The binder covers a stretch of beta strands on the single-stranded DNA-binding protein of Terriglobales. This surface is mostly hydrophobic, with a phenylalanine among aliphatic side chains and a glutamate close by. The binder is a 67-residue minibinder of three helices. All structures and binding outcomes described here come from computational prediction, and none has been measured in an experiment.

Target sequence: MAKCVNKVILLGNVGKSPEIRNTRSGIVAELSLATNERRPDGHGGWQDHTEWHSLVAFGRAAEIISEYVRIGNPLFIEGKLRTKSWDDTNAGVKRYWTRVVVLNIVLLSSGDRHSSREKYQEEMGDAASPYAYIPDTQITADEIPF

Starting binder: DDEFERILRIFQRFLRYNEGLSEEFAIRLVEAYRDVYRQLNPGQQRQFERFFRRKYRAFRRYMRRLQ

Computed backbone of the complex, before any changes:
């Protein structure tokens, strides 16, 4: 039974239109999500900083993103970190790319898009995403909410 | 919302006693959901509560079975 947590929680805005790809394993959606913060500037003042998060989604989550998610939309994301690595033969080093795998998404748009997204939100639970099943590491109980 | 805070307190206990997380980690995770909620407008809060109520209902039922 795993005793660790790999959980990412983000509330932010879509940074650019999602990129949608078809692969042998199914549809993949890639998008960026912006979060803003204030940081000390090193001189007694403050500066704004925007962090751009690389998100990837598969299966049902990718379909929902493809159909409903657009640049600027506010989103709540629940996901996990996943790091891809490969050998860069020309440079003689190993390279890494860490992205947030979307496990749950809440579409937070105000106003006029409720009809289609209400169906999505009613259907989406932790178990609804086909790629999001992490059988052993986050949760071992039958109905663990993450 | 008083109901959302109640759900978060129960969830914190669930994390500690059923998932074996330290109290510190459970508190921090719960605080992250609270921070999200506080930044939402009332309409968005209802959307978020519906999402979290699905999770709450599952673990709350589980907690009752363990009493």
């Amino acid at each position: 039974m795993a005793k660790c947590v790999n959980k990412v929680i983000l509330l932010g805005n879509v940074g650019k239109s999602p990129e949608i790809r078809n692969t042998r394993s199914g549809i993949v959606a890639e998008l960026s999500l912006a979060t803003n913060e204030r940081r000390p500037d090193g001189h007694g003042g403050w500066q704004d900083h925007t962090e751009w998060h690389s998100l990837v989604a598969f299966g049902r989550a990718a379909e929902i993103i493809s159909e409903y998610v657009r640049i600027g939309n506010p989103l709540f994301i629940e996901g996990k970190l996943r790091t891809k690595s490969w050998d860069d033969t020309n440079a003689g080093v190993k390279r890494y790319w860490t992205r947030v795998v979307v496990l749950n998404i809440v579409l937070l748009s105000s106003g006029d898009r409720h009809s289609s997204r209400e169906k999505y939100q009613e259907e989406m639970g932790d178990a609804a995403s086909p790629y999001a099943y992490i059988p052993d590491t986050q949760i071992t109980a039958d109905e663990i909410p993450f | 919302d008083d109901e959302f805070e109640r759900i978060l307190r129960i969830f914190q206990r669930f994390l500690r006693y059923n998932e074996g997380l330290s109290e510190e980690f459970a508190i921090r995770l719960v605080e992250a959901y609270r921070d999200v909620y506080r930044q939402l407008n009332p309409g968005q809060q209802r959307q978020f509560e519906r999402f979290f109520r699905r999770k709450y209902r599952a673990f709350r039922r589980y907690m009752r079975r363990l009493q």

At the start, the binder's Tyr33, Val36, Phe48 and Phe51 gather around the target's Phe76, while binder Tyr33 and Lys55 make polar contacts with target Glu78. Every swap is made in the binder, and each candidate is compared with the current lead, the best design so far.

## Candidate 1: position 51

Swapping phenylalanine 51 to tyrosine is predicted to stabilize the complex greatly. The ring, on helix 3, still lies against the target's Phe76, Asn104 and Val106, and now also hydrogen-bonds to its Glu78. The added hydroxyl probably helps by supplying a polar partner while preserving the aromatic packing, although the binder also shifts position. This candidate becomes the current lead.

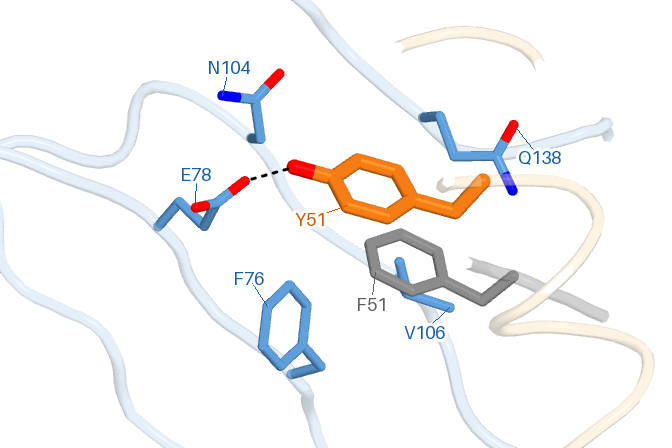
Phenylalanine 51 (gray) to tyrosine (orange), with the target's Phe76, Glu78, Asn104 and Val106 in blue. In every panel, a dashed line is a polar contact in that particular model; the description keeps to bonds found in a majority of the models.

## Candidate 2: positions 21 and 57

With leucine 21 to tyrosine and arginine 57 to glutamate, the design ranks higher. As the binder resettles, loop residue 21 moves from the target's last residue, Phe146, to its Val5. Position 57, on helix 3, has no lasting contact before or after. These contacts do not clearly explain the gain, and both swaps are carried forward.

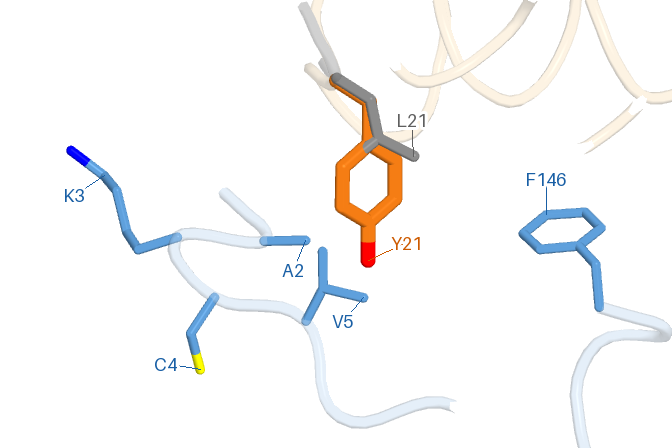
Leucine 21 to tyrosine, with the target's Lys3, Val5 and Phe146.

## Candidate 3: positions 25, 44 and 54

Phenylalanine 25 to tyrosine, glutamine 44 to isoleucine and arginine 54 to asparagine together make predicted binding much weaker. The binder can no longer be placed reliably. In the current lead, Phe25 rests on the target's Val5, and Gln44 hydrogen-bonds to the backbone of target Ser109. An isoleucine side chain cannot make that bond, which may be part of the cost.

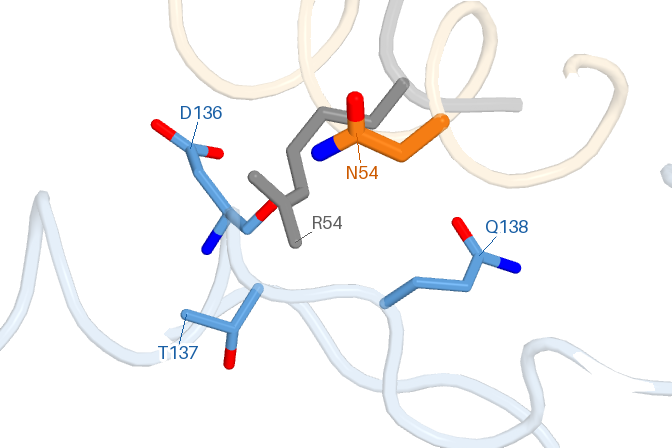
Arginine 54 to asparagine, overlaid on the earlier pose, with the target's Asp136, Thr137 and Gln138.

## Candidate 4: positions 54 and 61

The predicted effect of arginine 54 to glutamate with arginine 61 to phenylalanine is strongly negative. Arg54 only grazes the target's Asp136 and Thr137, and neither new residue holds a contact. The binder shifts and loses contacts with the target's Pro145 and Phe146. Placing an acid near an aspartate could be unfavorable, but the cause remains unclear.

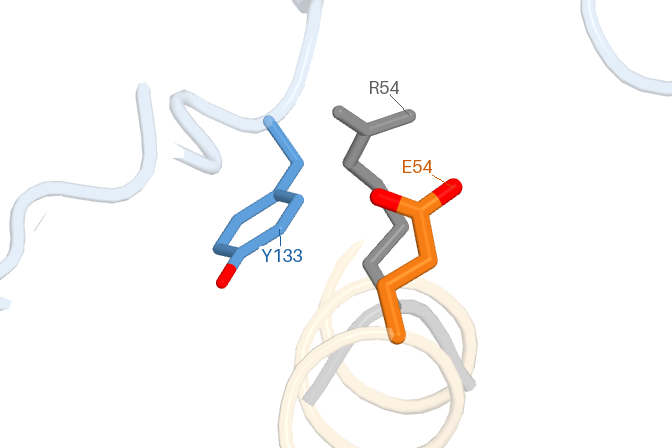
Arginine 54 to glutamate, with the old binder overlaid on the new pose and the target's Tyr133 drawn.

## Candidate 5: position 47

Changing glutamine 47 to tyrosine ranks far lower. From helix 3, Gln47 hydrogen-bonds to the target backbone at Leu107 and Ser109 and lies against Leu108 between them. Tyrosine gives this up and meets the target's Tyr131 in a shifted pose. An amide, able to donate and accept hydrogen bonds through separate atoms, seems better matched to this backbone than a bulky ring.

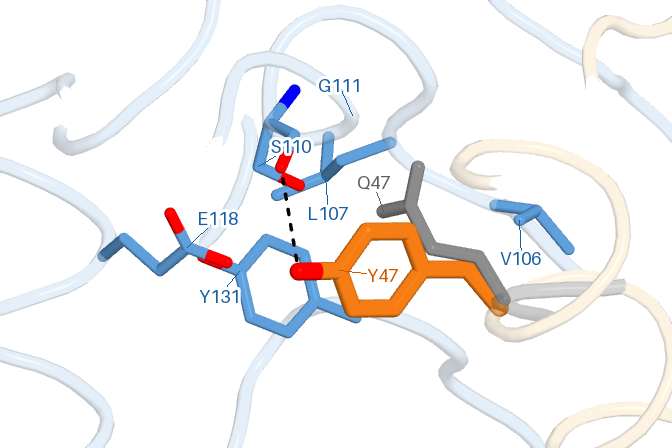
Glutamine 47 to tyrosine, with the old binder overlaid on the new pose and the target's Val106, Leu107 and Tyr131 drawn.

## Candidate 6: positions 25, 51 and 55

Predicted binding is weaker after phenylalanine 25 to glutamine, tyrosine 51 to phenylalanine and lysine 55 to arginine. Gln25 gains a hydrogen bond to the backbone of target Lys3, and Arg55 keeps the salt bridge to target Glu78. However, position 51 loses its hydrogen bonds to the target's Glu78 and Asn104, and contacts with the target's C-terminal tail fall away. Candidate 1 suggests that the missing hydroxyl contributes.

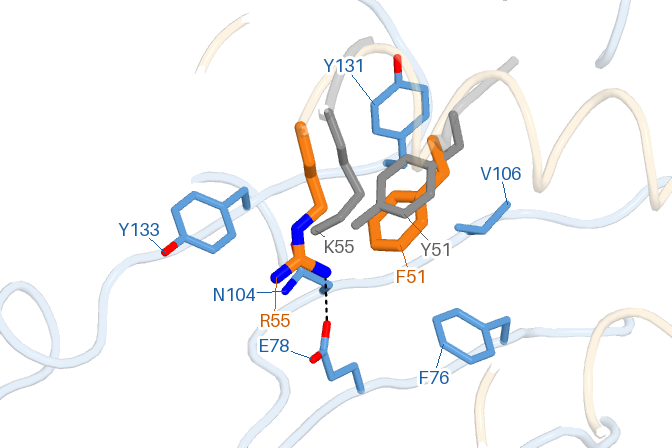
Tyrosine 51 to phenylalanine and lysine 55 to arginine, with the old binder overlaid on the new pose and the target's Phe76, Glu78 and Asn104 drawn.

## Candidate 7: positions 19, 32 and 55

Glutamate 19 to arginine, alanine 32 to lysine and lysine 55 to tyrosine are predicted to destabilize the complex severely. No trustworthy arrangement emerges. Tyrosine cannot replace the salt bridge from Lys55 to the target's Glu78, and Lys32 would put a long, charged side chain near the target's hydrophobic Ile9. Either could matter, as could the charge reversal at 19.

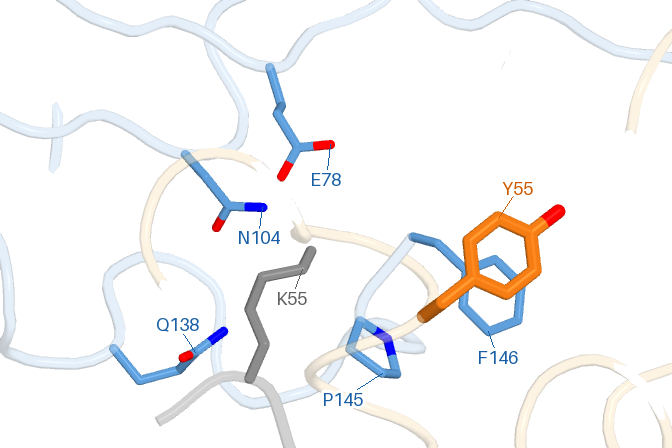
Lysine 55 to tyrosine, overlaid on the earlier pose, with the target's Glu78, Pro145 and Phe146.

## Candidate 8: positions 29, 44 and 47

A candidate combining leucine 29 to valine, glutamine 44 to histidine and glutamine 47 to isoleucine ranks much lower. Val29 meets the target's Phe146 instead of its Lys7, and His44 finds a backbone hydrogen bond at target Leu108. Ile47 merely brushes the segment to which glutamine was bonded. As in candidate 5, losing that amide is a plausible cause, though here it is not isolated.

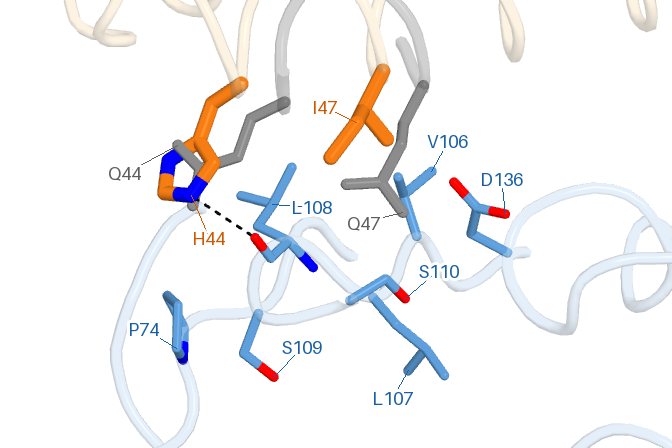
Glutamine 47 to isoleucine and glutamine 44 to histidine, with the target's Leu107, Leu108 and Ser109.

## Candidate 9: positions 19, 59 and 66

Glutamate 19 to leucine, phenylalanine 59 to asparagine and leucine 66 to histidine together make predicted binding stronger. Position 19, on helix 1, trades the target's Ile144 for its Phe146 and gains a backbone hydrogen bond to its Lys3. Asn59 stays against target Pro145 and adds a hydrogen bond to the backbone of Phe146, while His66 makes no persistent contact.

The binder's Tyr21, Phe25 and Leu29 also close around Phe146. Enclosing this terminal ring may explain the gain, though no single swap can take the credit. All three pass into the current lead.

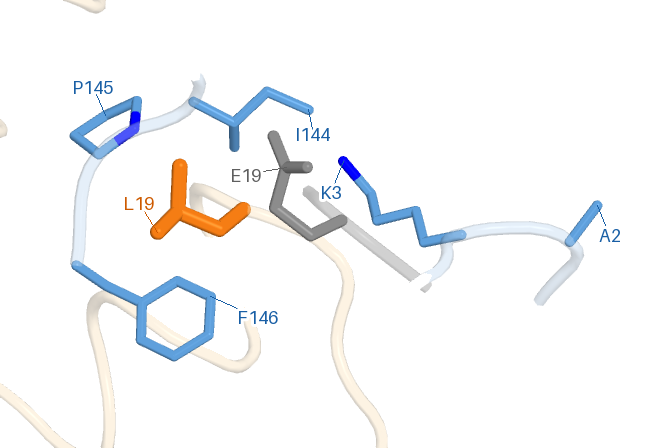
Glutamate 19 to leucine, with the target's Lys3, Ile144, Pro145 and Phe146.

## Candidate 10: position 36

Valine 36 to leucine has a negative predicted effect. This helix 2 residue keeps its contact with the target's Phe76 and now reaches its Leu11 too, so the contacts do not account for the decline. The longer side chain may simply fit the space less comfortably.

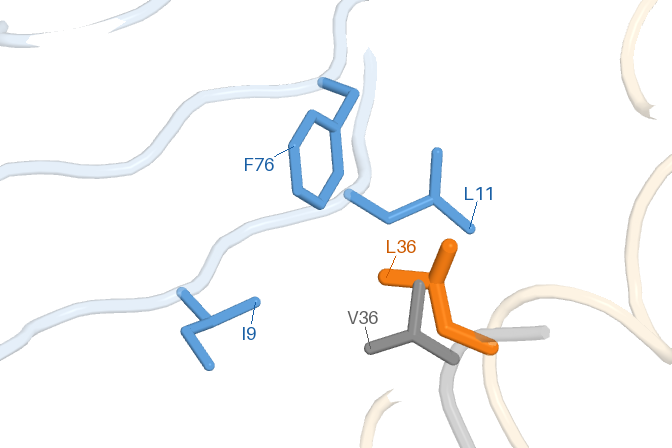
Valine 36 to leucine, with the target's Ile9, Leu11 and Phe76.

## Candidate 11: positions 50, 51 and 58

With arginine 50 to aspartate, tyrosine 51 to isoleucine and alanine 58 to serine, predicted binding is far weaker. The binder's placement becomes uncertain. In the current lead, Arg50 forms a salt bridge with the target's Asp136, which aspartate would be expected to repel. Isoleucine lacks both the ring and the hydroxyl of Tyr51, so several losses probably combine.

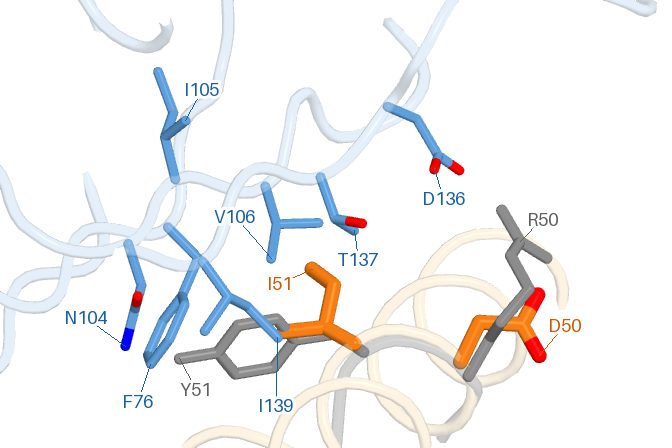
Tyrosine 51 to isoleucine and arginine 50 to aspartate, overlaid on the earlier pose, with the target's Phe76, Asn104 and Asp136.

## Candidate 12: position 51

On its own, tyrosine 51 to arginine is predicted to destabilize the complex greatly. Tyr51 touches the target's Phe76, Asn104, Val106, Thr137 and Ile139, and hydrogen-bonds to its Glu78 and Asn104. In a shifted pose, arginine retains only Val106 and forms no salt bridge with Glu78. A flexible cation appears to be a poor substitute for a flat ring with a polar tip.

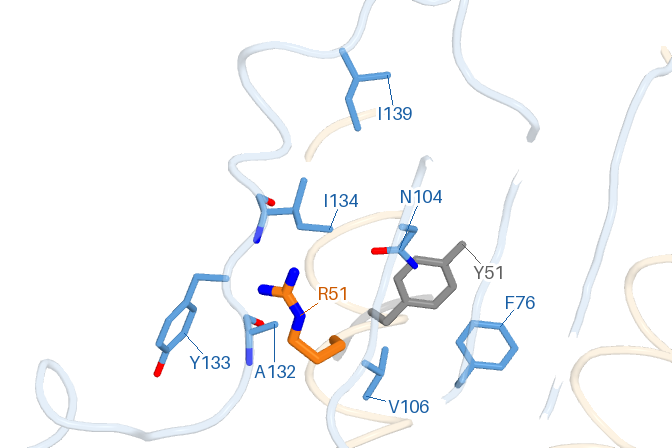
Tyrosine 51 to arginine, with the target's Phe76, Asn104, Val106 and Ile139.

## Candidate 13: position 21

Swapping tyrosine 21 to methionine leaves predicted binding essentially unchanged. Methionine lets go of the target's Lys3 but stays against its Phe146, suggesting that another large hydrophobic side chain can serve in this loop. The current lead keeps tyrosine.

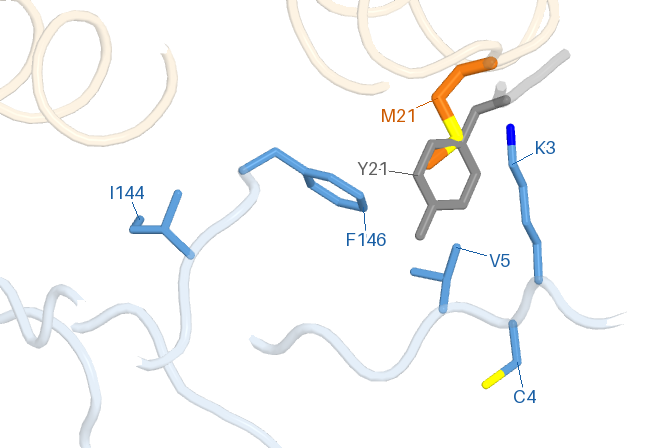
Tyrosine 21 to methionine, with the target's Lys3, Val5 and Phe146.

## Candidate 14: positions 33 and 54

Pairing tyrosine 33 to leucine with arginine 54 to valine ranks far lower. The prediction settles on no dependable pose. In the current lead, Tyr33 reaches from helix 2 across the target's Ile9 and Phe76 and hydrogen-bonds to its Glu78, while Arg54 bonds to target Thr137. Aliphatic side chains can supply neither bond, a likely reason for the drop.

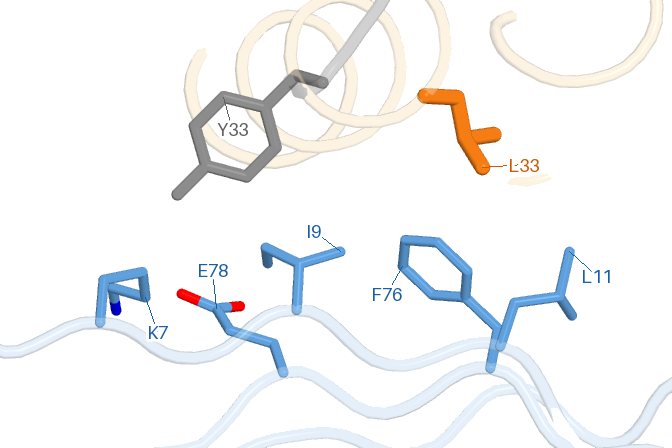
Tyrosine 33 to leucine, with the target's Ile9, Phe76 and Glu78.

## Candidate 15: positions 40 and 62

For leucine 40 to isoleucine with tyrosine 62 to lysine, the predicted effect is sharply negative. Ile40 still meets the target's Leu11. Tyr62 lies along the target's Glu143, Ile144 and Pro145, whereas lysine only skims this tail despite its acidic residues. Lost ring packing is a reasonable explanation, but the altered branching at 40 may also count.

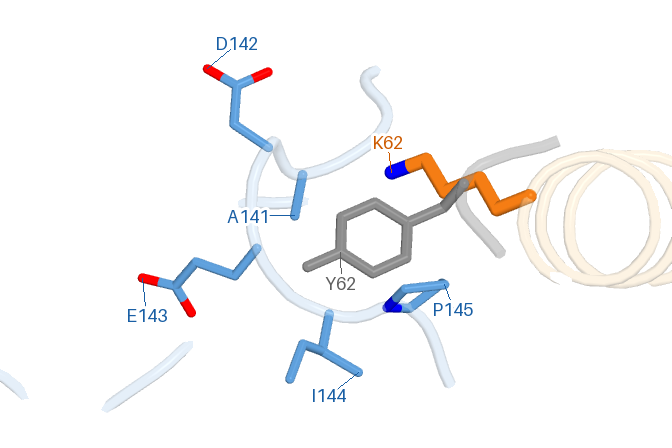
Tyrosine 62 to lysine, with the target's Asp142, Glu143, Ile144 and Pro145.

## Candidate 16: position 40

Leucine 40 to arginine makes predicted binding much weaker. Leu40, in the loop between helices 2 and 3, rests on the target's Leu11, and with arginine there the binder finds no convincing placement. The likely difficulty is setting a charge against a nonpolar surface.

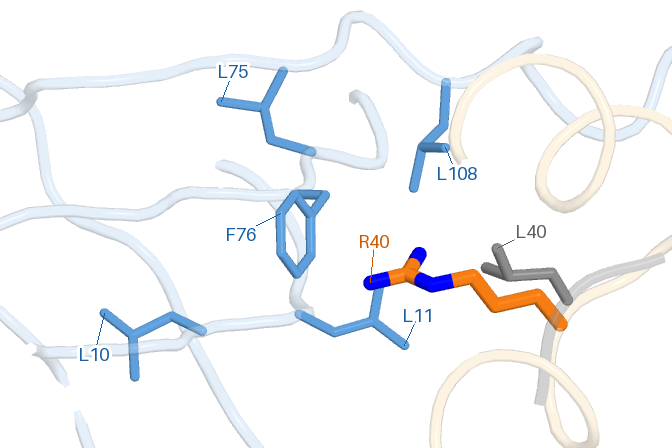
Leucine 40 to arginine, overlaid on the earlier pose, with the target's Leu11, Phe76 and Leu108.

## The resulting design

The best design overall is candidate 9, which ranks far higher than the start and has a confidently predicted interface. It carries phenylalanine 51 to tyrosine, leucine 21 to tyrosine, arginine 57 to glutamate, glutamate 19 to leucine, phenylalanine 59 to asparagine and leucine 66 to histidine.

Final binder: DDEFERILRIFQRFLRYNLGYSEEFAIRLVEAYRDVYRQLNPGQQRQFERYFRRKYEANRRYMRRHQ

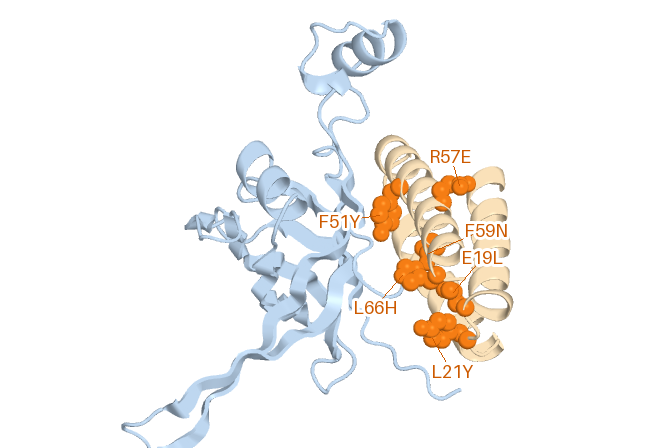
The final complex, with the target pale blue, the binder pale orange and side chains that differ from the start as orange spheres.

## What the target wants

The predictions favor a binder that covers the target's Phe76 while offering polar partners to its Glu78. Tyrosine at binder position 51 has the clearest support, with Tyr33 and Lys55 sharing that work. Nearby, they favor valine at 36, leucine at 40 and a glutamine at 47 that bonds to the target backbone.

The target's tail provides another anchor, supported mostly by combined swaps. Here the favored binder surrounds target Phe146 with hydrophobic side chains at 19, 21, 25 and 29, bonds to its backbone through Asn59, and lays Tyr62 along the preceding residues.

The predictions disfavor arginine at 40 or 51, tyrosine at 47, leucine at 36, and combinations that strip away partners of the target's Glu78.